The target is a bacterial pentapeptide repeat-containing protein.

Target sequence: MSKFKEGPLVLMLRDGEVEQFNASTRKTETLDLSNANLRGADLRHVDLHKADLRGAYCHSADLRGVDLSQANLEGASFHRARVSGAYFPANVPGEEIKMSLELGTRIRCRPA

Starting antibody Fv, with heavy (HC) and light (LC) chains each numbered sequentially: VH: EVQLLESGGGLVQPGGSLRLTCATSGFTSDNYLLSWVRQAPGKGLEWVSSYIDEGSLTYYADSVKGRFTISRDNSKSTLSLHMNSLRAEDSALYFCAKLDYSDGIRIGFGSWGQGTLVTVSS VL: DIQMTQSPSTLSASVGDRVTITCRASQSISSKLAWYQQKPGKAPKLLIYTASTLQSGVPSRFSGSGSGTEFTLTISSLQPDDFATYYCQHVDISIQTFGQGTKVEIK

Predicted starting complex, target first:
Amino acid sequence: MSKFKEGPLVLMLRDGEVEQFNASTRKTETLDLSNANLRGADLRHVDLHKADLRGAYCHSADLRGVDLSQANLEGASFHRARVSGAYFPANVPGEEIKMSLELGTRIRCRPA
Amino acid sequence: EVQLLESGGGLVQPGGSLRLTCATSGFTSDNYLLSWVRQAPGKGLEWVSSYIDEGSLTYYADSVKGRFTISRDNSKSTLSLHMNSLRAEDSALYFCAKLDYSDGIRIGFGSWGQGTLVTVSS
Amino acid sequence: DIQMTQSPSTLSASVGDRVTITCRASQSISSKLAWYQQKPGKAPKLLIYTASTLQSGVPSRFSGSGSGTEFTLTISSLQPDDFATYYCQHVDISIQTFGQGTKVEIK
């Protein structure tokens, strides 16, 4: 089984501590959330524009209205996530998103 | 095994400064949280400050904000607490401790140093 | 900020007694609570995490329960090694909060 990234920042997101997360990471140049276990997380107000989400596990996460347009989603999974109003990167086809939502498949980004 | 060793305590006058150092070793993960926790003679434990490796994030108790600075030097494997404008109520045994977590669970401080004594007295 | 209140402050007991220590949080902390034992001149030792999970190497006579705002640490049959001060802690990421401690003394 793949090993998920662990750490204090992932714990904040898992526990819905959005204001603390945003304030703590405001000055961070690069936000590495690759392979993060975000199962069930409420991410609606989380500032993810600096985030690398490669391989992130977003099962049942709430991503409604989140701007992911600049995120790296290669290998991320969104099984049963809520994504209405979210902005996805241009290199992720809609059918990849739909399959991930319905079946838990890992996103395959199109080459630039 | 995690090992933490504090040093730098001593006697200092009110308004003075002191730098505590915690030598760290045995860490097996990259994303750690280190803290200073103090205990005044005959009193309970009081959290002072924390450092998170990822993002180099720092946090302080209200009682020390603006006076204390926590920092980490990964090349020397040391955590420091620079204490300025010291007051009598800062007199305590200062512990360095490492917060443990696993699989999305916040465990607690599983590793502690022996402490270094700071005495603020005129 | 969340305050942690322990009771009692001091408890006198004999070897073999059942000891119960309580910890109350000012707001719900779910199960994000740890218990520590501290003996004079030594660093605290983690006993219990997530309110009820025993740390490796801790004797089974120690147990924890509770969630939300009310938590208990129980020693089912007090041993000579158990005379110490016990602290609860809300385990957060940015702020850490300890209870004031409970000293368990020989009767």

All structures and mutation effects here are computed rather than measured.

Problem: What consequence does HC Arg106Asn have for predicted binding?

Solution: It becomes far weaker. In CDR-H3, Arg106 forms salt bridges with target Asp15 and Glu17, and the variant has no reliable pose. A short, neutral asparagine probably leaves this acidic patch short of positive partners.

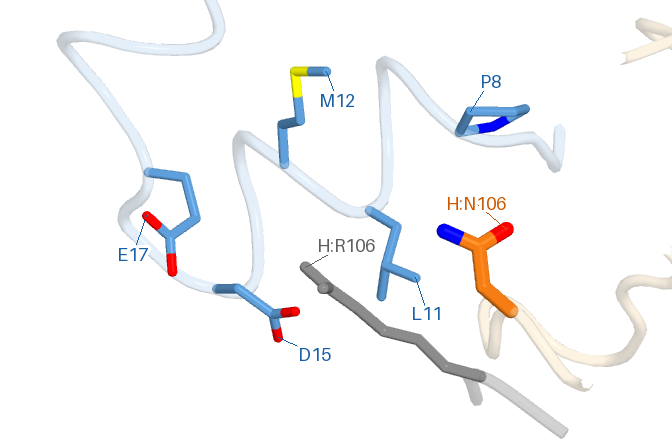
HC Arg106Asn near target Asp15 and Glu17, with the old side chain gray, the new one orange and target residues blue. Dashes in these pictures mark polar contacts in a single prediction; the text counts only contacts that most of the models share.

Problem: If you tried LC Lys32His with LC Ser94His, what would you anticipate?

Solution: A steep predicted decline. Lys32 (CDR-L1) pairs with target Asp15, and Ser94 (CDR-L3) hydrogen-bonds to target Gln20. The model cannot place this variant with confidence. Histidine is mostly uncharged and bulkier than serine, so either change could be responsible.

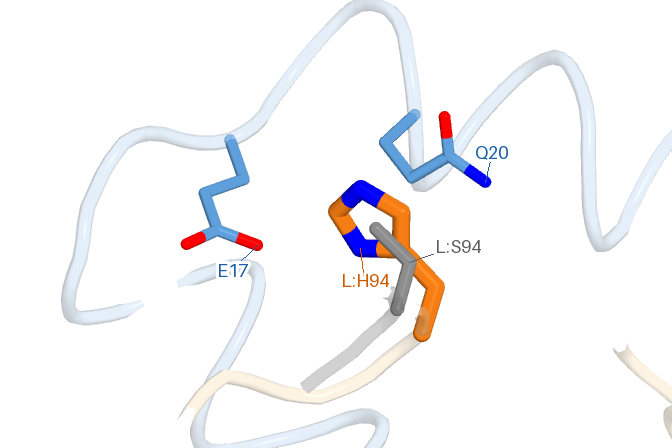
LC Ser94His beside target Glu17 and Gln20.

Problem: Do HC Glu54Lys and HC Gly104Trp together improve or spoil binding?

Solution: They are predicted to spoil it badly. Glu54 (CDR-H2) bridges to target Lys5 and rests on Leu9, while the Gly104 backbone (CDR-H3) hydrogen-bonds to target Glu6. No convincing pose remains, perhaps through charge repulsion, crowding by tryptophan, or both.

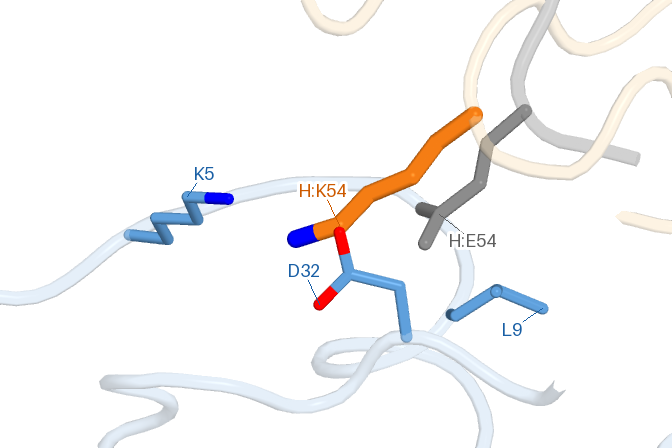
HC Glu54Lys near target Lys5, Leu9 and Asp32.

Problem: Imagine the incumbent, our best design so far, with HC Glu54Arg and HC Arg106Leu. How would affinity compare?

Solution: Predicted affinity is much lower, and the pose is uncertain. Arginine would set a positive charge against target Lys5, while leucine cannot pair with target Asp15 or Glu17. Their separate costs are unknown.

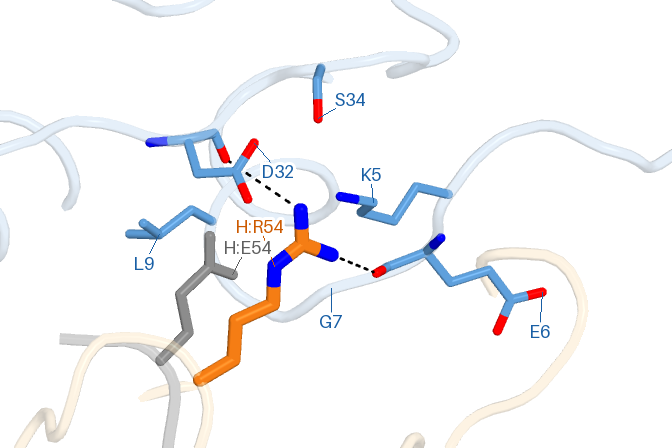
HC Glu54Arg near target Lys5, Leu9 and Asp32.

Problem: Identify the impact of HC Leu33Tyr.

Solution: Predicted binding strength is essentially unaffected. Both side chains at this CDR-H1 position lie against target Pro8, so the ring seems tolerated without adding anything. The starting design remains the incumbent.

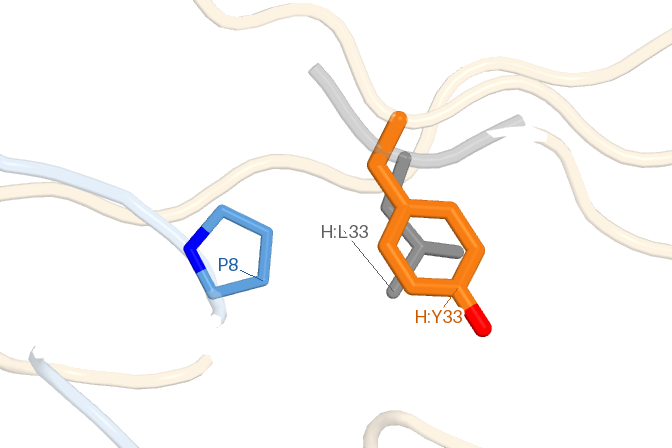
HC Leu33Tyr beside target Pro8.

Problem: Does HC Gly104Pro enhance binding?

Solution: No, it sharply reduces predicted binding. Glycine's backbone bond to target Glu6 gives way to an unsettled pose. Proline lacks an amide hydrogen and restricts the backbone, so CDR-H3 probably needs a freer residue here.

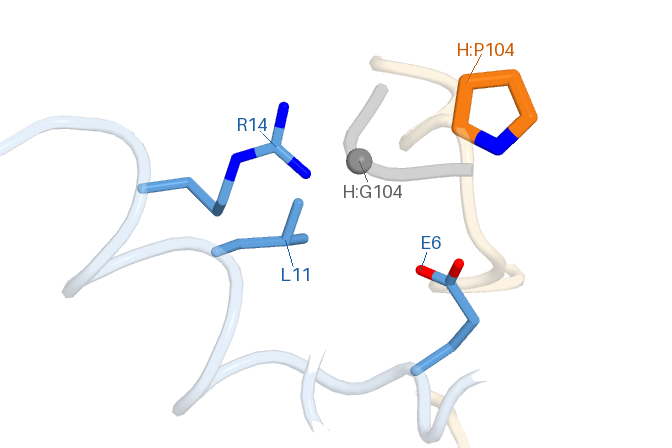
HC Gly104Pro laid onto the incumbent's pose, near target Glu6, Leu11 and Arg14.

Problem: What does HC Leu57Ile do to binding?

Solution: Predicted binding becomes stronger. In CDR-H2, leucine touches target Ser24, whereas isoleucine also reaches target Leu9. Its earlier branch point apparently suits this hydrophobic neighbor, although LC Lys32 stops packing against target Asp15. The mutation joins the incumbent.

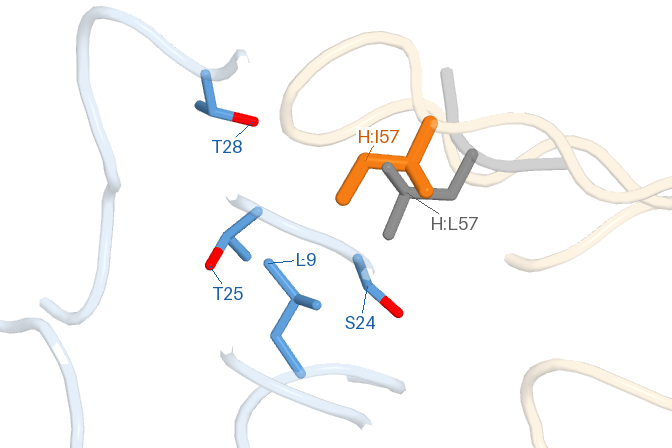
HC Leu57Ile near target Leu9 and Ser24.

Problem: What would you expect from LC Lys32Asp?

Solution: A large predicted decline. The incumbent's lysine bridges to both target Asp15 and Glu17, while aspartate holds no lasting contact. HC Tyr101 also slips off target Glu6. The acidic patch likely repels another acid.

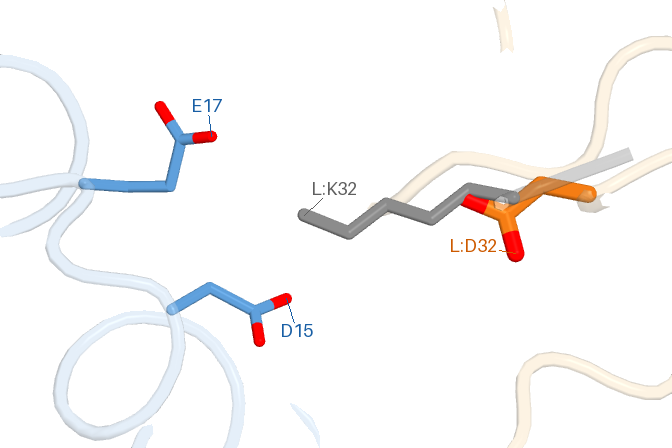
LC Lys32Asp near target Asp15 and Glu17.

Problem: Does pairing HC Tyr32His with LC Ile93Arg help or harm binding?

Solution: It does great harm in the prediction. Tyr32 (CDR-H1) only grazes target Pro8, but Ile93 (CDR-L3) nestles against target Pro8 and Met12. The variant finds no dependable pose. A charge on that greasy surface is a plausible cause, though neither mutation is tested alone.

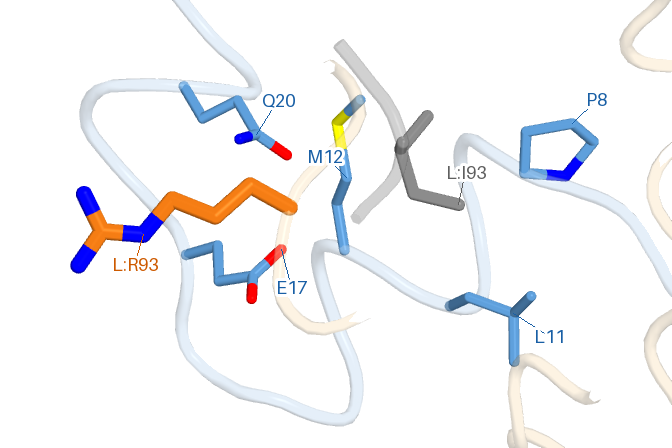
LC Ile93Arg laid onto the incumbent's pose, near target Pro8, Leu11 and Met12.

Problem: How would a version differing only by HC Arg106Ala compare?

Solution: Its predicted affinity is lower. Arginine lies along target Leu11 and bridges to Asp15 and Glu17, whereas alanine merely brushes Leu11. Again, removing positive charge from this patch without replacing it appears costly.

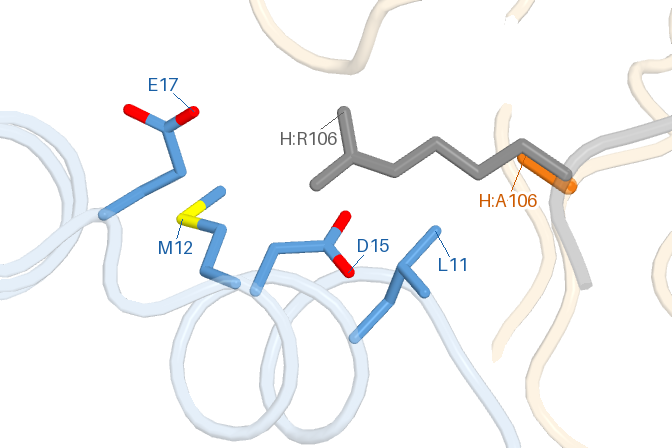
HC Arg106Ala near target Leu11, Asp15 and Glu17.

Problem: Identify the impact of HC Tyr32Phe with HC Gly55Leu.

Solution: Predicted binding strength increases. Phe32 skims target Pro8 just as tyrosine does. In CDR-H2, Gly55 hardly meets target Thr28, while leucine settles against both Thr28 and Leu9. Elsewhere, HC Arg106 gains packing with target Asp15, and HC Tyr59 loses it with target Ser24. Leucine's added nonpolar surface may explain the gain, but this step cannot separate the mutations. Both carry forward.

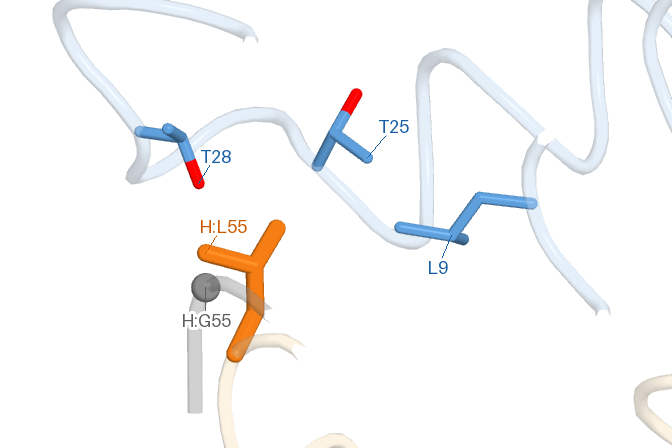
HC Gly55Leu near target Leu9 and Thr28.

Problem: Does HC Asn31Asp plus HC Leu33Arg enhance binding?

Solution: No, predicted binding falls steeply. In CDR-H1, Asn31 hydrogen-bonds to the backbone of target Glu6, and Leu33 covers target Pro8. The variant's placement is unreliable. An acid beside Glu6 and a charge against Pro8 could each be unfavorable.

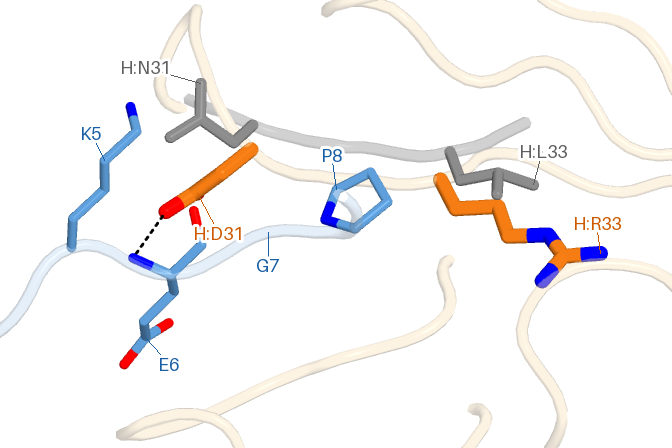
HC Asn31Asp and Leu33Arg near target Glu6 and Pro8.

Problem: What consequence do HC Tyr101Pro and HC Ser102Ala have?

Solution: Predicted binding becomes far weaker. Tyr101 (CDR-H3) spans target Glu6, Gly7, Pro8 and Leu11, while proline retains only Gly7 and Leu11. Position 102 just brushes Glu6 either way. HC Asp103 also loses its backbone bond to Glu6, suggesting that the pair disturbs the loop as well as shrinking its footprint.

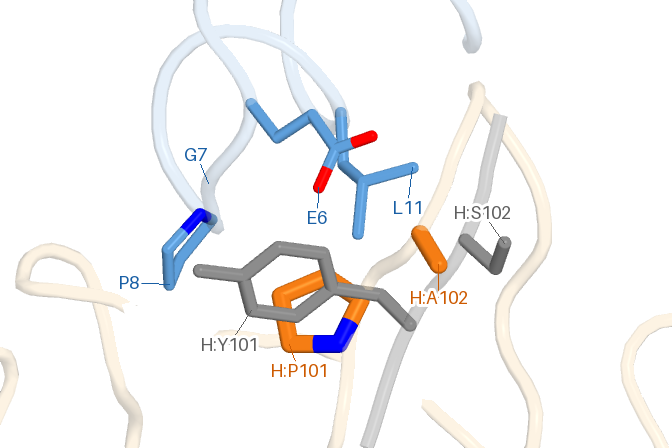
HC Tyr101Pro and Ser102Ala near target Glu6, Gly7, Pro8 and Leu11.

Problem: If you tried HC Leu33Phe with LC Asp92Ser, what would you anticipate?

Solution: A predicted decline. Phenylalanine keeps the contact with target Pro8. In CDR-L3, serine removes an acid near target Glu17 but gives up aspartate's hydrogen bond to target Gln20. HC Arg106 also loses its hold on target Leu11. Which mutation drives the decline is unclear.

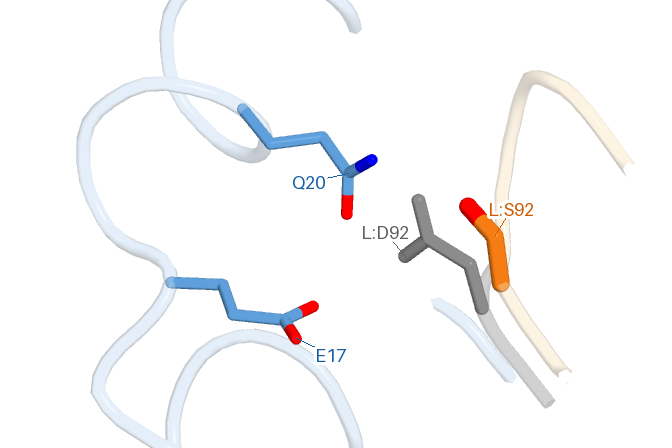
LC Asp92Ser near target Glu17 and Gln20.

Problem: Do HC Tyr59Phe and LC Asp92Gly improve or spoil binding?

Solution: They are predicted to do neither. Position 59 (CDR-H2) trades a hydrogen bond to target Ser24 for packing against target Met12. Glycine drops both the Gln20 bond and the like charge near Glu17. That target glutamate gains a bond from LC Ser94 but loses its bridge to HC Arg106. Gains and losses may cancel, and the incumbent stays.

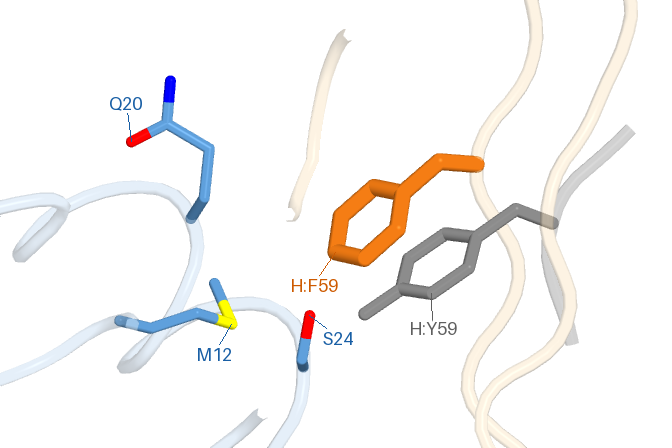
HC Tyr59Phe near target Met12 and Ser24.

Problem: Imagine the incumbent with HC Asn31Asp and HC Phe32Met. How would affinity compare?

Solution: Predicted affinity is lower. Aspartate only skims target Glu6 and Gly7, and methionine loses the faint touch on target Pro8. Unlike asparagine, aspartate's side chain cannot donate a hydrogen bond to the Glu6 backbone, which may contribute in both pairs containing it.

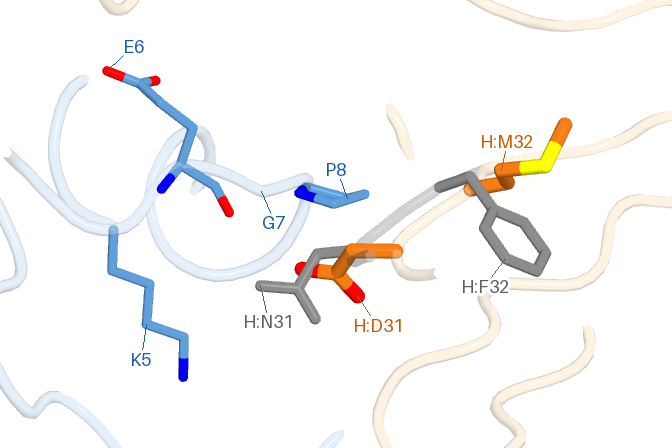
HC Asn31Asp and Phe32Met near target Glu6, Gly7 and Pro8.

Problem: Identify the impact of HC Arg106Asn with LC Asp92Arg.

Solution: Predicted binding strength increases, and this becomes the incumbent. Asn106 gives up both salt bridges, only grazing target Leu11 and Asp15. Arg92, however, replaces an acid beside target Glu17 with packing and a salt bridge. LC Ile93 and Ser94 gain hydrogen bonds to Glu17, while Ser94 loses its bond to target Gln20 and LC Lys32 its bridge to Glu17.

Arg106Asn alone is strongly unfavorable in the starting design, so Arg92 plausibly takes over as the patch's positive partner. The backgrounds differ, though, and Asp92Arg is never tested alone.

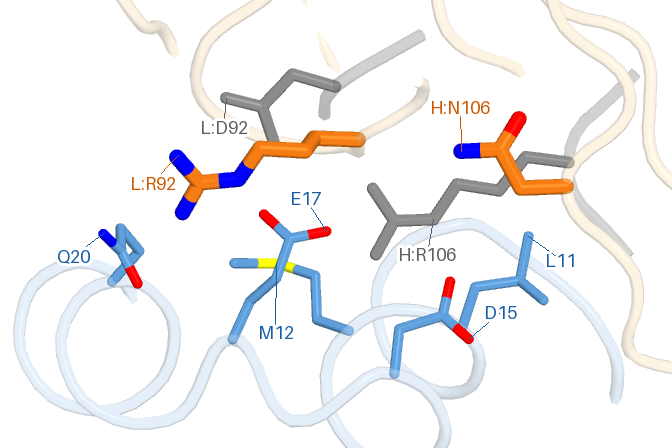
HC Arg106Asn and LC Asp92Arg near target Leu11, Asp15, Glu17 and Gln20.

The best design overall carries HC Tyr32Phe, Gly55Leu, Leu57Ile and Arg106Asn, plus LC Asp92Arg. It is predicted to bind far better than the start, with a confidently modelled interface.

Final sequence: VH: EVQLLESGGGLVQPGGSLRLTCATSGFTSDNFLLSWVRQAPGKGLEWVSSYIDELSITYYADSVKGRFTISRDNSKSTLSLHMNSLRAEDSALYFCAKLDYSDGINIGFGSWGQGTLVTVSS VL: DIQMTQSPSTLSASVGDRVTITCRASQSISSKLAWYQQKPGKAPKLLIYTASTLQSGVPSRFSGSGSGTEFTLTISSLQPDDFATYYCQHVRISIQTFGQGTKVEIK

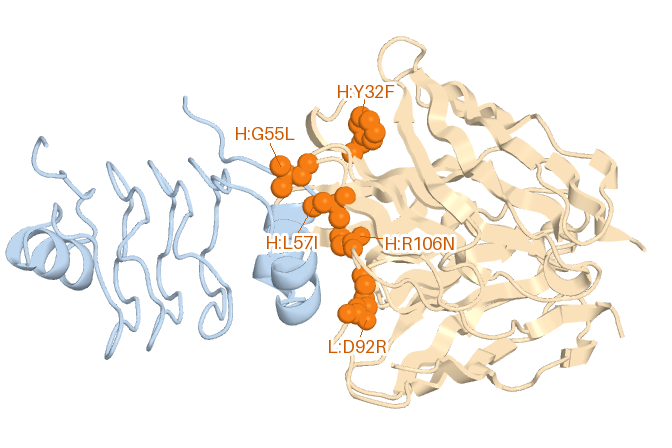
The final complex, with the target pale blue, the binder pale orange and side chains that differ from the start as orange spheres.

The predictions favor nonpolar cover for the target's helical Pro8, Leu9, Leu11 and Met12. HC Leu33, Ile52 and Tyr101 and LC Ile93 surround Pro8, with the latter two reaching Leu11 and Ile93 also meeting Met12. HC Leu55 and Ile57 cover Leu9.

Around that core, they favor complementary charges: HC Glu54 for target Lys5, LC Lys32 for target Asp15, and an arginine for target Glu17, supplied from HC 106 or, in the best design, LC 92. Hydrogen bonds from HC Asn31 and the CDR-H3 backbone hold target Glu6, and LC Ser94 bonds to Glu17.

They disfavor an acid at LC 32, proline at HC 104, and removing HC Arg106 without a replacement charge. On evidence from paired mutations only, they also disfavor positive residues at HC 54, arginine against target Pro8, aspartate at HC 31 and proline at HC 101.